Engineer: What does the starting design look like? The target is a putative DsbA family dithiol-disulfide isomerase from Rhodobacterales, possibly one domain of it, and the binder is a nanobody.

Target: MKSPVLTIDFFHDAVCGWCFVMSPKLRKLAAEFPIRVRHRTFVLQDSPAKLAATFGSAEKAKSVILGHWERCAEHDEGGRINVEGMRRQRFPYPTGLLNAKACKAAELQAGDARHWDYFDAVQVAHLTENRNIADETALLDAALSCGLDAGRLRKDMHSAEVAQLVSRDRQLAASWRISAVPTLAVSGGKWQLRHGSLSQMRAELALFVSYEQA

Starting nanobody: QVQLVESGGGPVEAGGSLRLSCAASGRTFSIYAMAWFRQAPGKEREFLSVLDLGFDDTSIADSVKGRFTMSRDPAKITVYLQMNGLKPEDTAVYYCAAFPSHNWYFPKYLLGYADWGQGTQVTVSS

This is the structural model for those sequences.
Amino acid sequence: MKSPVLTIDFFHDAVCGWCFVMSPKLRKLAAEFPIRVRHRTFVLQDSPAKLAATFGSAEKAKSVILGHWERCAEHDEGGRINVEGMRRQRFPYPTGLLNAKACKAAELQAGDARHWDYFDAVQVAHLTENRNIADETALLDAALSCGLDAGRLRKDMHSAEVAQLVSRDRQLAASWRISAVPTLAVSGGKWQLRHGSLSQMRAELALFVSYEQA
Amino acid sequence: QVQLVESGGGPVEAGGSLRLSCAASGRTFSIYAMAWFRQAPGKEREFLSVLDLGFDDTSIADSVKGRFTMSRDPAKITVYLQMNGLKPEDTAVYYCAAFPSHNWYFPKYLLGYADWGQGTQVTVSS
Repeated sequence: MKSPVLTIDFFHDAVCGWCFVMSPKLRKLAAEFPIRVRHRTFVLQDSPAKLAATFGSAEKAKSVILGHWERCAEHDEGGRINVEGMRRQRFPYPTGLLNAKACKAAELQAGDARHWDYFDAVQVAHLTENRNIADETALLDAALSCGLDAGRLRKDMHSAEVAQLVSRDRQLAASWRISAVPTLAVSGGKWQLRHGSLSQMRAELALFVSYEQA
Repeated sequence: QVQLVESGGGPVEAGGSLRLSCAASGRTFSIYAMAWFRQAPGKEREFLSVLDLGFDDTSIADSVKGRFTMSRDPAKITVYLQMNGLKPEDTAVYYCAAFPSHNWYFPKYLLGYADWGQGTQVTVSS
């Protein structure tokens, strides 16, 4: 593989529908350009209590967020997002801390590329299969689907080491003034590649790559 | 954050036209959508139009559909509102807003989810 000329830090939370829409486009771009994608865990809401406080109640949070899923679905090639399926689920809308730790455990086991594969698998469980990704069982099943060692992932995701890795990503986001996901940070957070249509993202990425090659 | 500067307002006769512009500066890479709102005296701020910069799609309020058109400068983060067939009831302060995500239809998004310009006055005489 040719040496990348640009590293993009992809900040994400598996609960976010726009991350699900963006991820396959970014994979296409990573195959077209000499870029490295580095994965950064971002936690939109730390706990169900914090989620409820932000939106006024757990029921209101789920209702509002599923409205966002409807807009995500309008831009989701392949019709993968199952809004009505999630609306019918009885569990409250999940929060991201545990799945962020699981993503870092996958990264610890098998590197950045497997972090991405695992993140995408968790998002399929969430947005397509409408499983509760706050539930450890769903996170372990995602690990099996990616060929990861689920027993090791279970152990590592609860470790102090993984908690620190998540904390470091959250500190990095704060220092780079990143407050939303998905965020594609470029040049150490100095710029961002805007999520949008594949053609607009391709055009903008080409400019960033040309600056680095000049 | 971002700074927004509206221009192009002023007095106009009924049936006339105006073109408003809004230029963004600062951390413009964080802008996902730009929108126009207006507020007449004693009324709540009214959504008029939005353009998503990432997907290049637009939405326009039924109340002004067919008379108002939103567009953008392809070279910079500047949006325009072309207003035709103006009526006295279009008299208001017109505001530009910039949203940091594709979720610009949040409940209560007017309560701090956007950066706002100072506004430009449009006065339509009969």

Analyst: Every structure and binding effect here is computed, not measured. Numbering is sequential along each chain, not by an antibody scheme. In CDR1, the backbones of T28 and I31 hydrogen-bond to target R194, while F29 lies against target K190, W191 and Q192. In CDR2, D52 forms a salt bridge with target R71, and F55 sits among target W18, H75, H195, G196 and S197. CDR3 meets target W18, V64, H68, R71 and H195.

Engineer: What does G54E/D57R/P107I do to the nanobody?

Analyst: G54 has a backbone-to-backbone hydrogen bond with target S197, D57 grazes target R71 and H75, and P107 has no stable contact. The design ranks far lower. No reliable pose emerges. Glutamate may crowd the glycine's site, and arginine may repel target R71, but the causes cannot be separated.

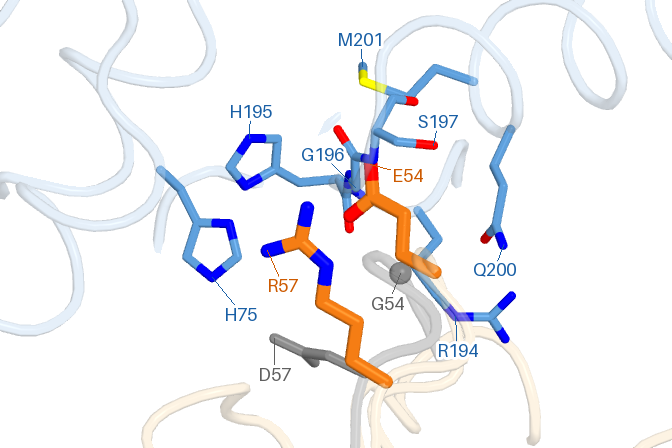
G54E and D57R laid onto the earlier pose near target H75 and S197, with old side chains gray, new ones orange and target residues blue. Each close-up shows one of several predicted models, with close polar atoms joined by dashes; the description keeps to bonds found in a majority of the models.

Engineer: And G54E/F55Q?

Analyst: Besides the glycine, this replaces the ring lying between target W18, H75 and H195 to S197. It is a much poorer predicted binder. Again the pose is uncertain. G54E is common to both designs, though losing a well-packed aromatic ring could also explain this one.

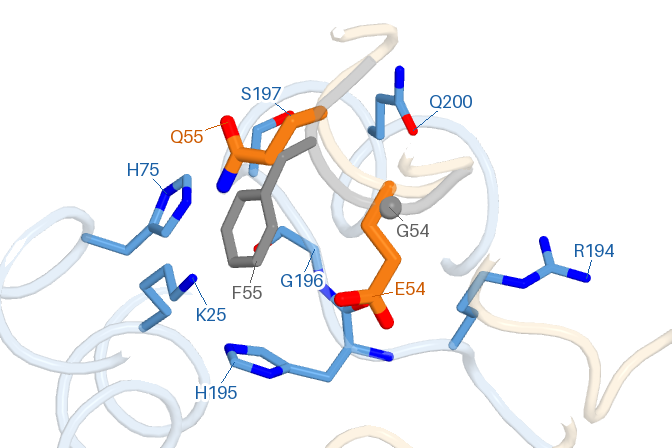
G54E and F55Q laid onto the earlier pose near target H75, H195 and S197.

Engineer: How does L53F/D56I fare?

Analyst: L53 brushes target R194 and Q200, and D56 just reaches Q200. The pair is predicted to be deleterious. F53 now rests on R194 and I56 on Q200, so contact increases, and the contacts leave the decline unexplained.

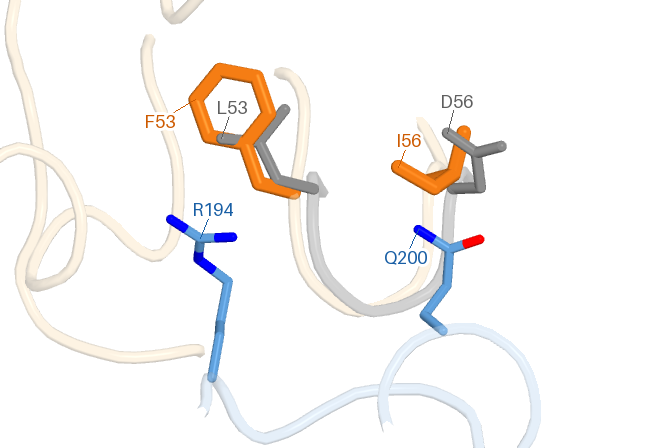
L53F and D56I beside target R194 and Q200.

Engineer: What about Y32Q/H102L?

Analyst: Y32 lies on target R194 and H195. H102 packs against target W18 and H195, hydrogen-bonds to H195's side chain and backbone, and bonds to target R71 through its own backbone. This design ranks higher and becomes the running best. Q32 now bonds to the H195 backbone, while L102 stays against W18. Plausibly glutamine takes over a polar role while leucine suits the indole ring. Elsewhere, Q1 gains contact with target R177 and P100 with target A180, while D52 loses its salt bridge.

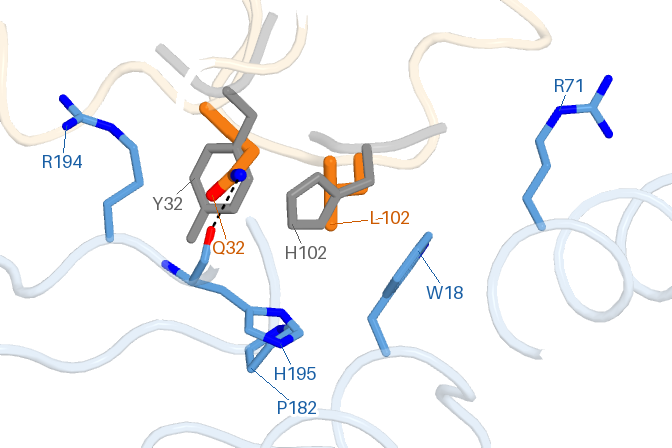
Y32Q and H102L with target W18, R194 and H195.

Engineer: On that background, what of F55E/D57L/Y109I?

Analyst: F55 still occupies its site by target W18 and H75, D57 hydrogen-bonds to H75, and Y109 skims target T54. By the score, the result is far inferior. It has no dependable pose. A charge in the ring's place may be costly, and leucine cannot supply aspartate's hydrogen bond.

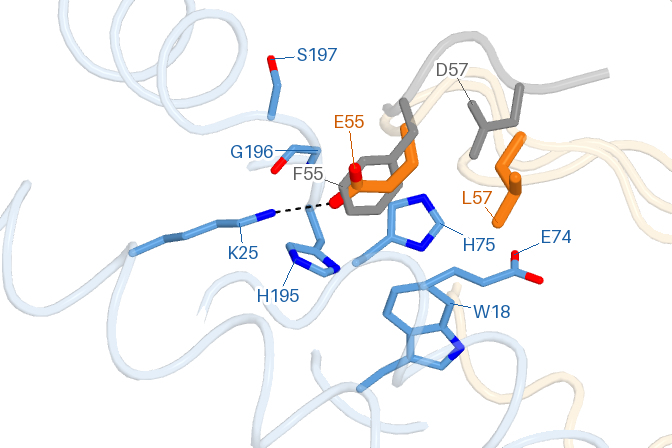
F55E and D57L near target W18, H75 and H195.

Engineer: What happens with A33T/N103D?

Analyst: A33 has no lasting target contact, while N103 packs against and hydrogen-bonds to target H68. The design is a better predicted binder, so both changes join the running best. D103 stays against H68 and bonds to target W18, whose indole NH is a natural partner for a carboxylate. R27 gains a bond to the target's W176 backbone and Y105 one to target R71, while Q1 loses its bond to target R177. T33 stays off the target, but an indirect contribution remains possible.

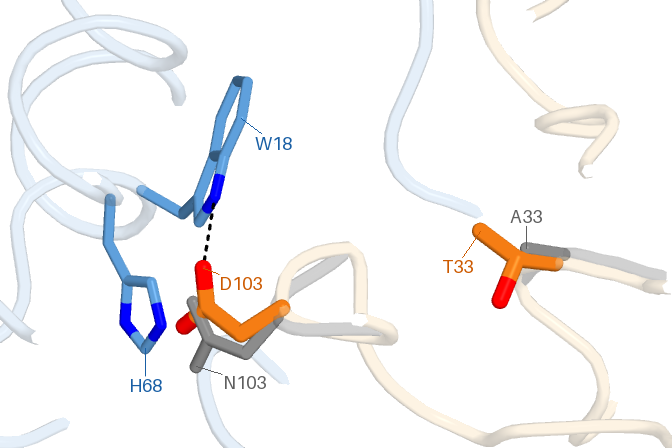
A33T and N103D, with target W18 and H68.

Engineer: Suppose the change is F55V/L102I/D103S.

Analyst: All three original residues touch target W18, with F55 also spanning target H75 and H195 to S197, and D103 meeting target H68. The predicted effect is strongly deleterious. The pose shifts: V55 keeps only H75, and S103 has no steady partner, although I102 packs on W18 and H195. The shorter side chains at 55 and 103 probably cannot span their sites.

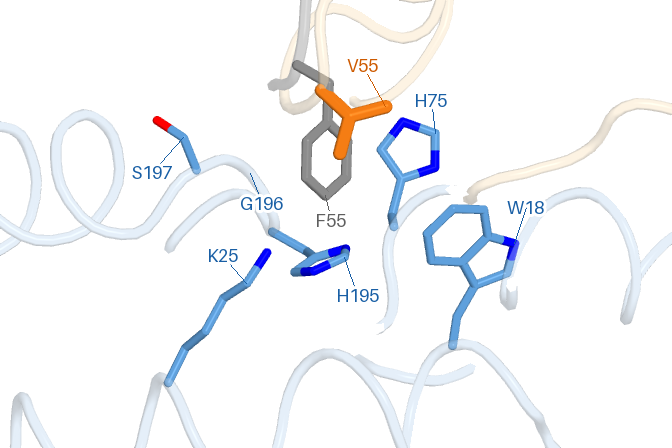
F55V with target W18, H75 and H195 to S197.

Engineer: Where does Q32E/P100W/Y105V land?

Analyst: Q32 bonds to the target's H195 backbone, P100 rests on target A180, and Y105 lies against target H68 and R71, hydrogen-bonding to the latter. The design ranks much lower. All three replacements only graze the target. Glutamate lacks glutamine's hydrogen-bond donor, valine lacks tyrosine's reach, and tryptophan may fit poorly where proline shaped the loop.

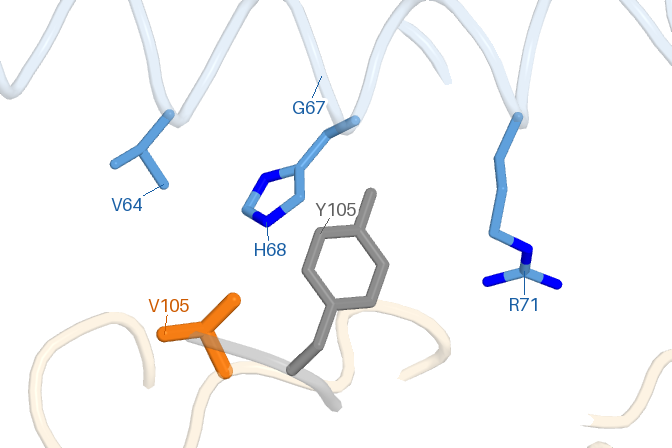
Y105V near target H68 and R71.

Engineer: How about S30Y/G54N?

Analyst: S30 lightly touches target Q192, and G54 has its backbone bond to target S197. This one is far inferior by the score. Y30 adds no real contact. N54 instead bonds to the target's H195 backbone and Q200 and packs on target G196, while L53 leaves target R194. A side chain at 54 may disturb the loop's seating despite making contacts of its own.

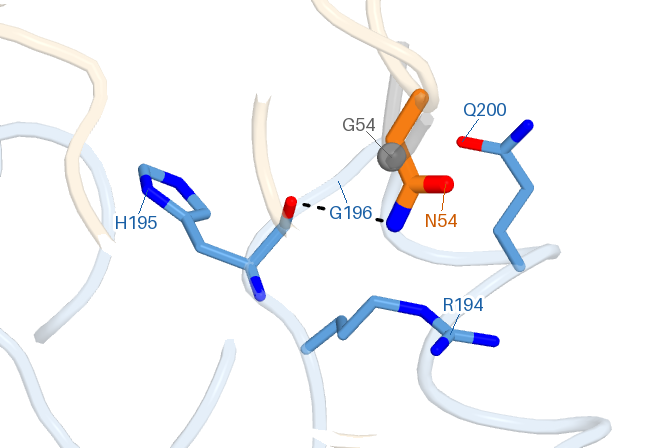
G54N among target H195, G196 and Q200.

Engineer: What does F55N/D56E give?

Analyst: F55 bridges target W18, H75 and H195 to S197, whereas D56 hardly reaches target Q200. The outcome is a far poorer predicted binder. N55 retains only H75, E56 makes no stable contact, and D103 loses its hold on target W18 and H68. Glutamine, glutamate, valine and asparagine at 55 all accompany large declines, suggesting the ring is an anchor, though none is tested alone.

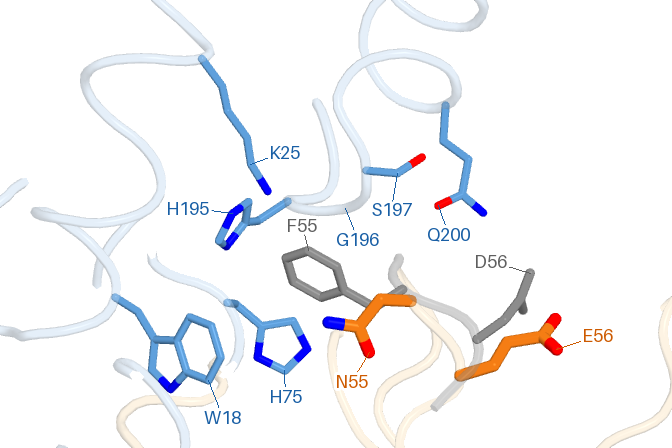
F55N and D56E near target W18, H75 and Q200.

Engineer: And R27S/Y105F/Y109P?

Analyst: R27 bonds to the target's W176 backbone but lies near the similarly charged target R177. Y105 contacts target H68 and R71, and Y109 has no steady partner. The design ranks lower. None of the new residues holds a contact, although F29 gains target F208. Losing the arginine's bond and the tyrosine's hydroxyl may outweigh any relief from repulsion.

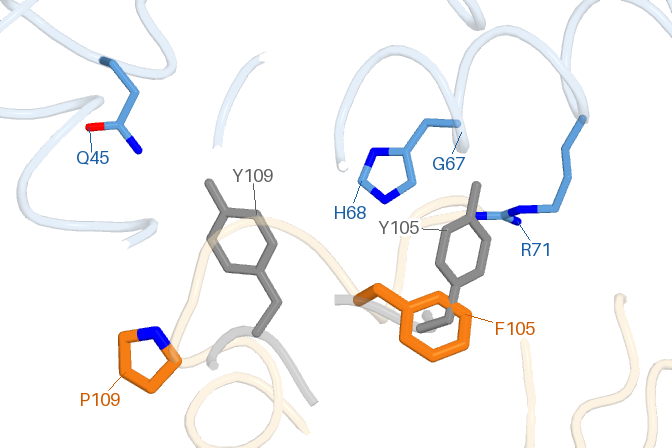
Y105F and Y109P, with target Q45, H68 and R71.

Engineer: What is the prediction for D56G/F106W/Y109K?

Analyst: D56 skims target Q200, F106 packs against the target's F55 and V64, and Y109 is not engaged. Together the changes are predicted to be beneficial, and this becomes the running best. K109 hydrogen-bonds to the target's A53 backbone, a good use of lysine's long reach. G56 and W106 have no stable contacts. D57 gains a salt bridge with target R71, albeit near the acidic target E74, and R27 moves from beside target R177 to bond with the target's G189 backbone. G54 loses its bond to target S197. The gain may reflect this wider rearrangement, so no single change earns the credit.

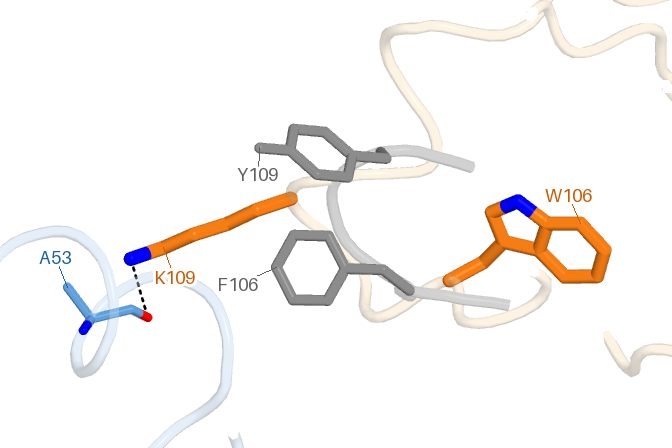
F106W and Y109K with target A53, the old binder laid onto the new pose.

Engineer: From there, what does D103G/L110V do?

Analyst: D103 now hydrogen-bonds to both target W18 and H68, and L110 rests on target T54. The score puts this design as inferior to the running best. Neither replacement keeps a contact, and K109 loses its bond to target A53. As with serine at 103, the side chains seem too short to reach.

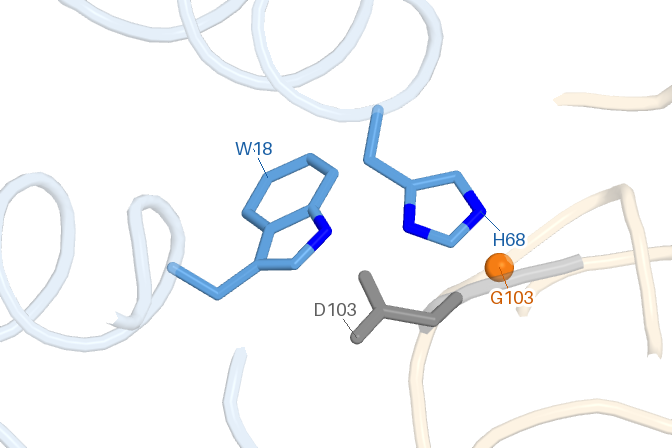
D103G beside target W18 and H68.

Engineer: How does L53N/D57N compare?

Analyst: L53 packs along target R194, while D57 pairs with target R71 and hydrogen-bonds to target H75. The design ranks far lower. N53 only brushes R194. N57 keeps the H75 bond but cannot form the salt bridge, and L102 and W104 also lose contact with R71. The leucine's nonpolar surface, the aspartate's charge, or both probably matter.

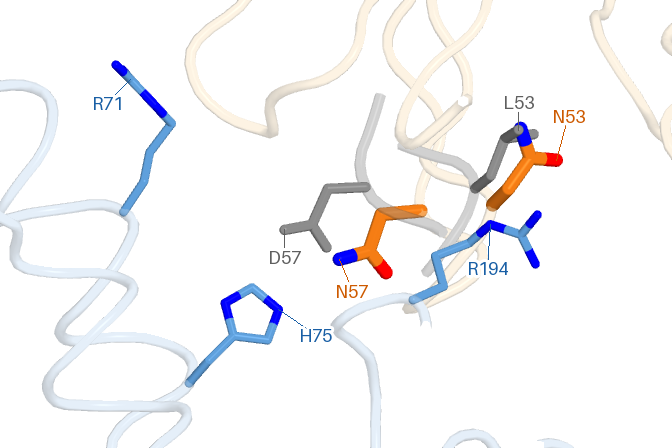
L53N and D57N with target R71, H75 and R194.

Engineer: What about G54A/S101N?

Analyst: G54 now just skirts target R194 to S197 and Q200, and S101 grazes target A180. The pair is predicted to be highly deleterious. Both replacements still touch only lightly, but L53 loses target R194 and K109 loses target A53, even as D52 regains its salt bridge. Given the glutamate and asparagine results, position 54 may need glycine's small size or backbone freedom, though S101N could contribute.

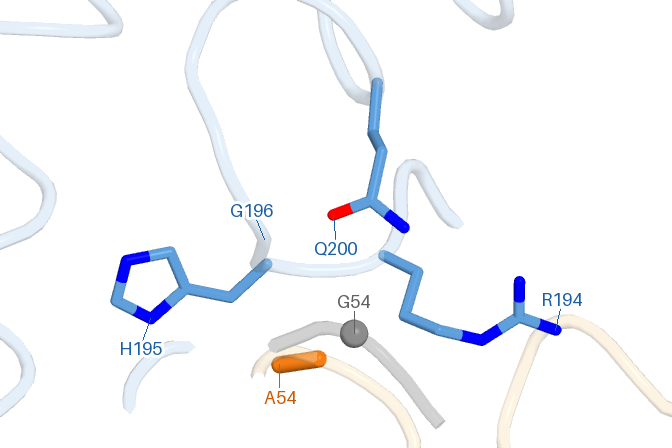
G54A near target H195, G196 and Q200.

Engineer: And S30L/P100D?

Analyst: S30 barely reaches target Q192, and P100 sits on target A180. This is a much poorer predicted binder. L30 does pack on Q192, but D100 only skims target S179 and A180. D57 loses its salt bridge, and Y105 leaves the target's F55 and V64. As with tryptophan at 100, losing proline's rigidity may unsettle CDR3.

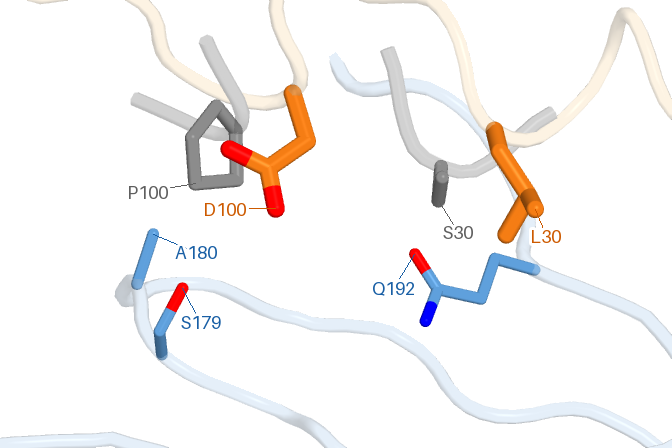
S30L and P100D with target S179, A180 and Q192.

Engineer: Which design is best overall?

Analyst: The one carrying Y32Q/A33T/D56G/H102L/N103D/F106W/Y109K. It ranks far higher than the start, and its interface is predicted with confidence.

Final nanobody: QVQLVESGGGPVEAGGSLRLSCAASGRTFSIQTMAWFRQAPGKEREFLSVLDLGFGDTSIADSVKGRFTMSRDPAKITVYLQMNGLKPEDTAVYYCAAFPSLDWYWPKKLLGYADWGQGTQVTVSS

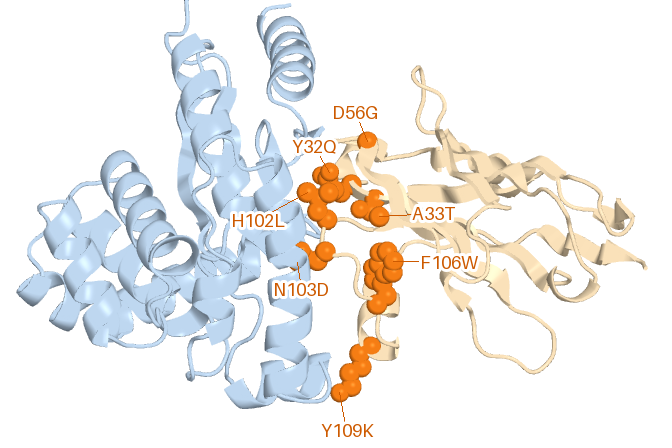
The whole final complex, with the target pale blue, the binder pale orange and side chains that differ from the start as orange spheres.

Engineer: So what does this target want from a binder?

Analyst: The predictions favor a CDR1 that follows target K190 to H195, with F29 packing, backbone bonds from 28 and 31, and a hydrogen-bond donor such as glutamine at 32. In CDR2 they favor leucine at 53 against target R194, glycine at 54, phenylalanine at 55 among target W18, H75 and H195 to S197, and aspartate at 57 for target R71 and H75. In CDR3 they favor proline at 100 on target A180, leucine at 102 on target W18, and aspartate at 103 linking target W18 and H68. Farther along, Y105 meets the target's F55 and V64, K109 its A53 backbone, and L110 its T54.

They disfavor a side chain at 54, small or polar replacements at 55, losing the acid at 57, shortening 103 and replacing the proline at 100. Extra packing at 30, 53 or 56 does not by itself signal a better design. Because the changes always come in groups, each of these preferences is an inference.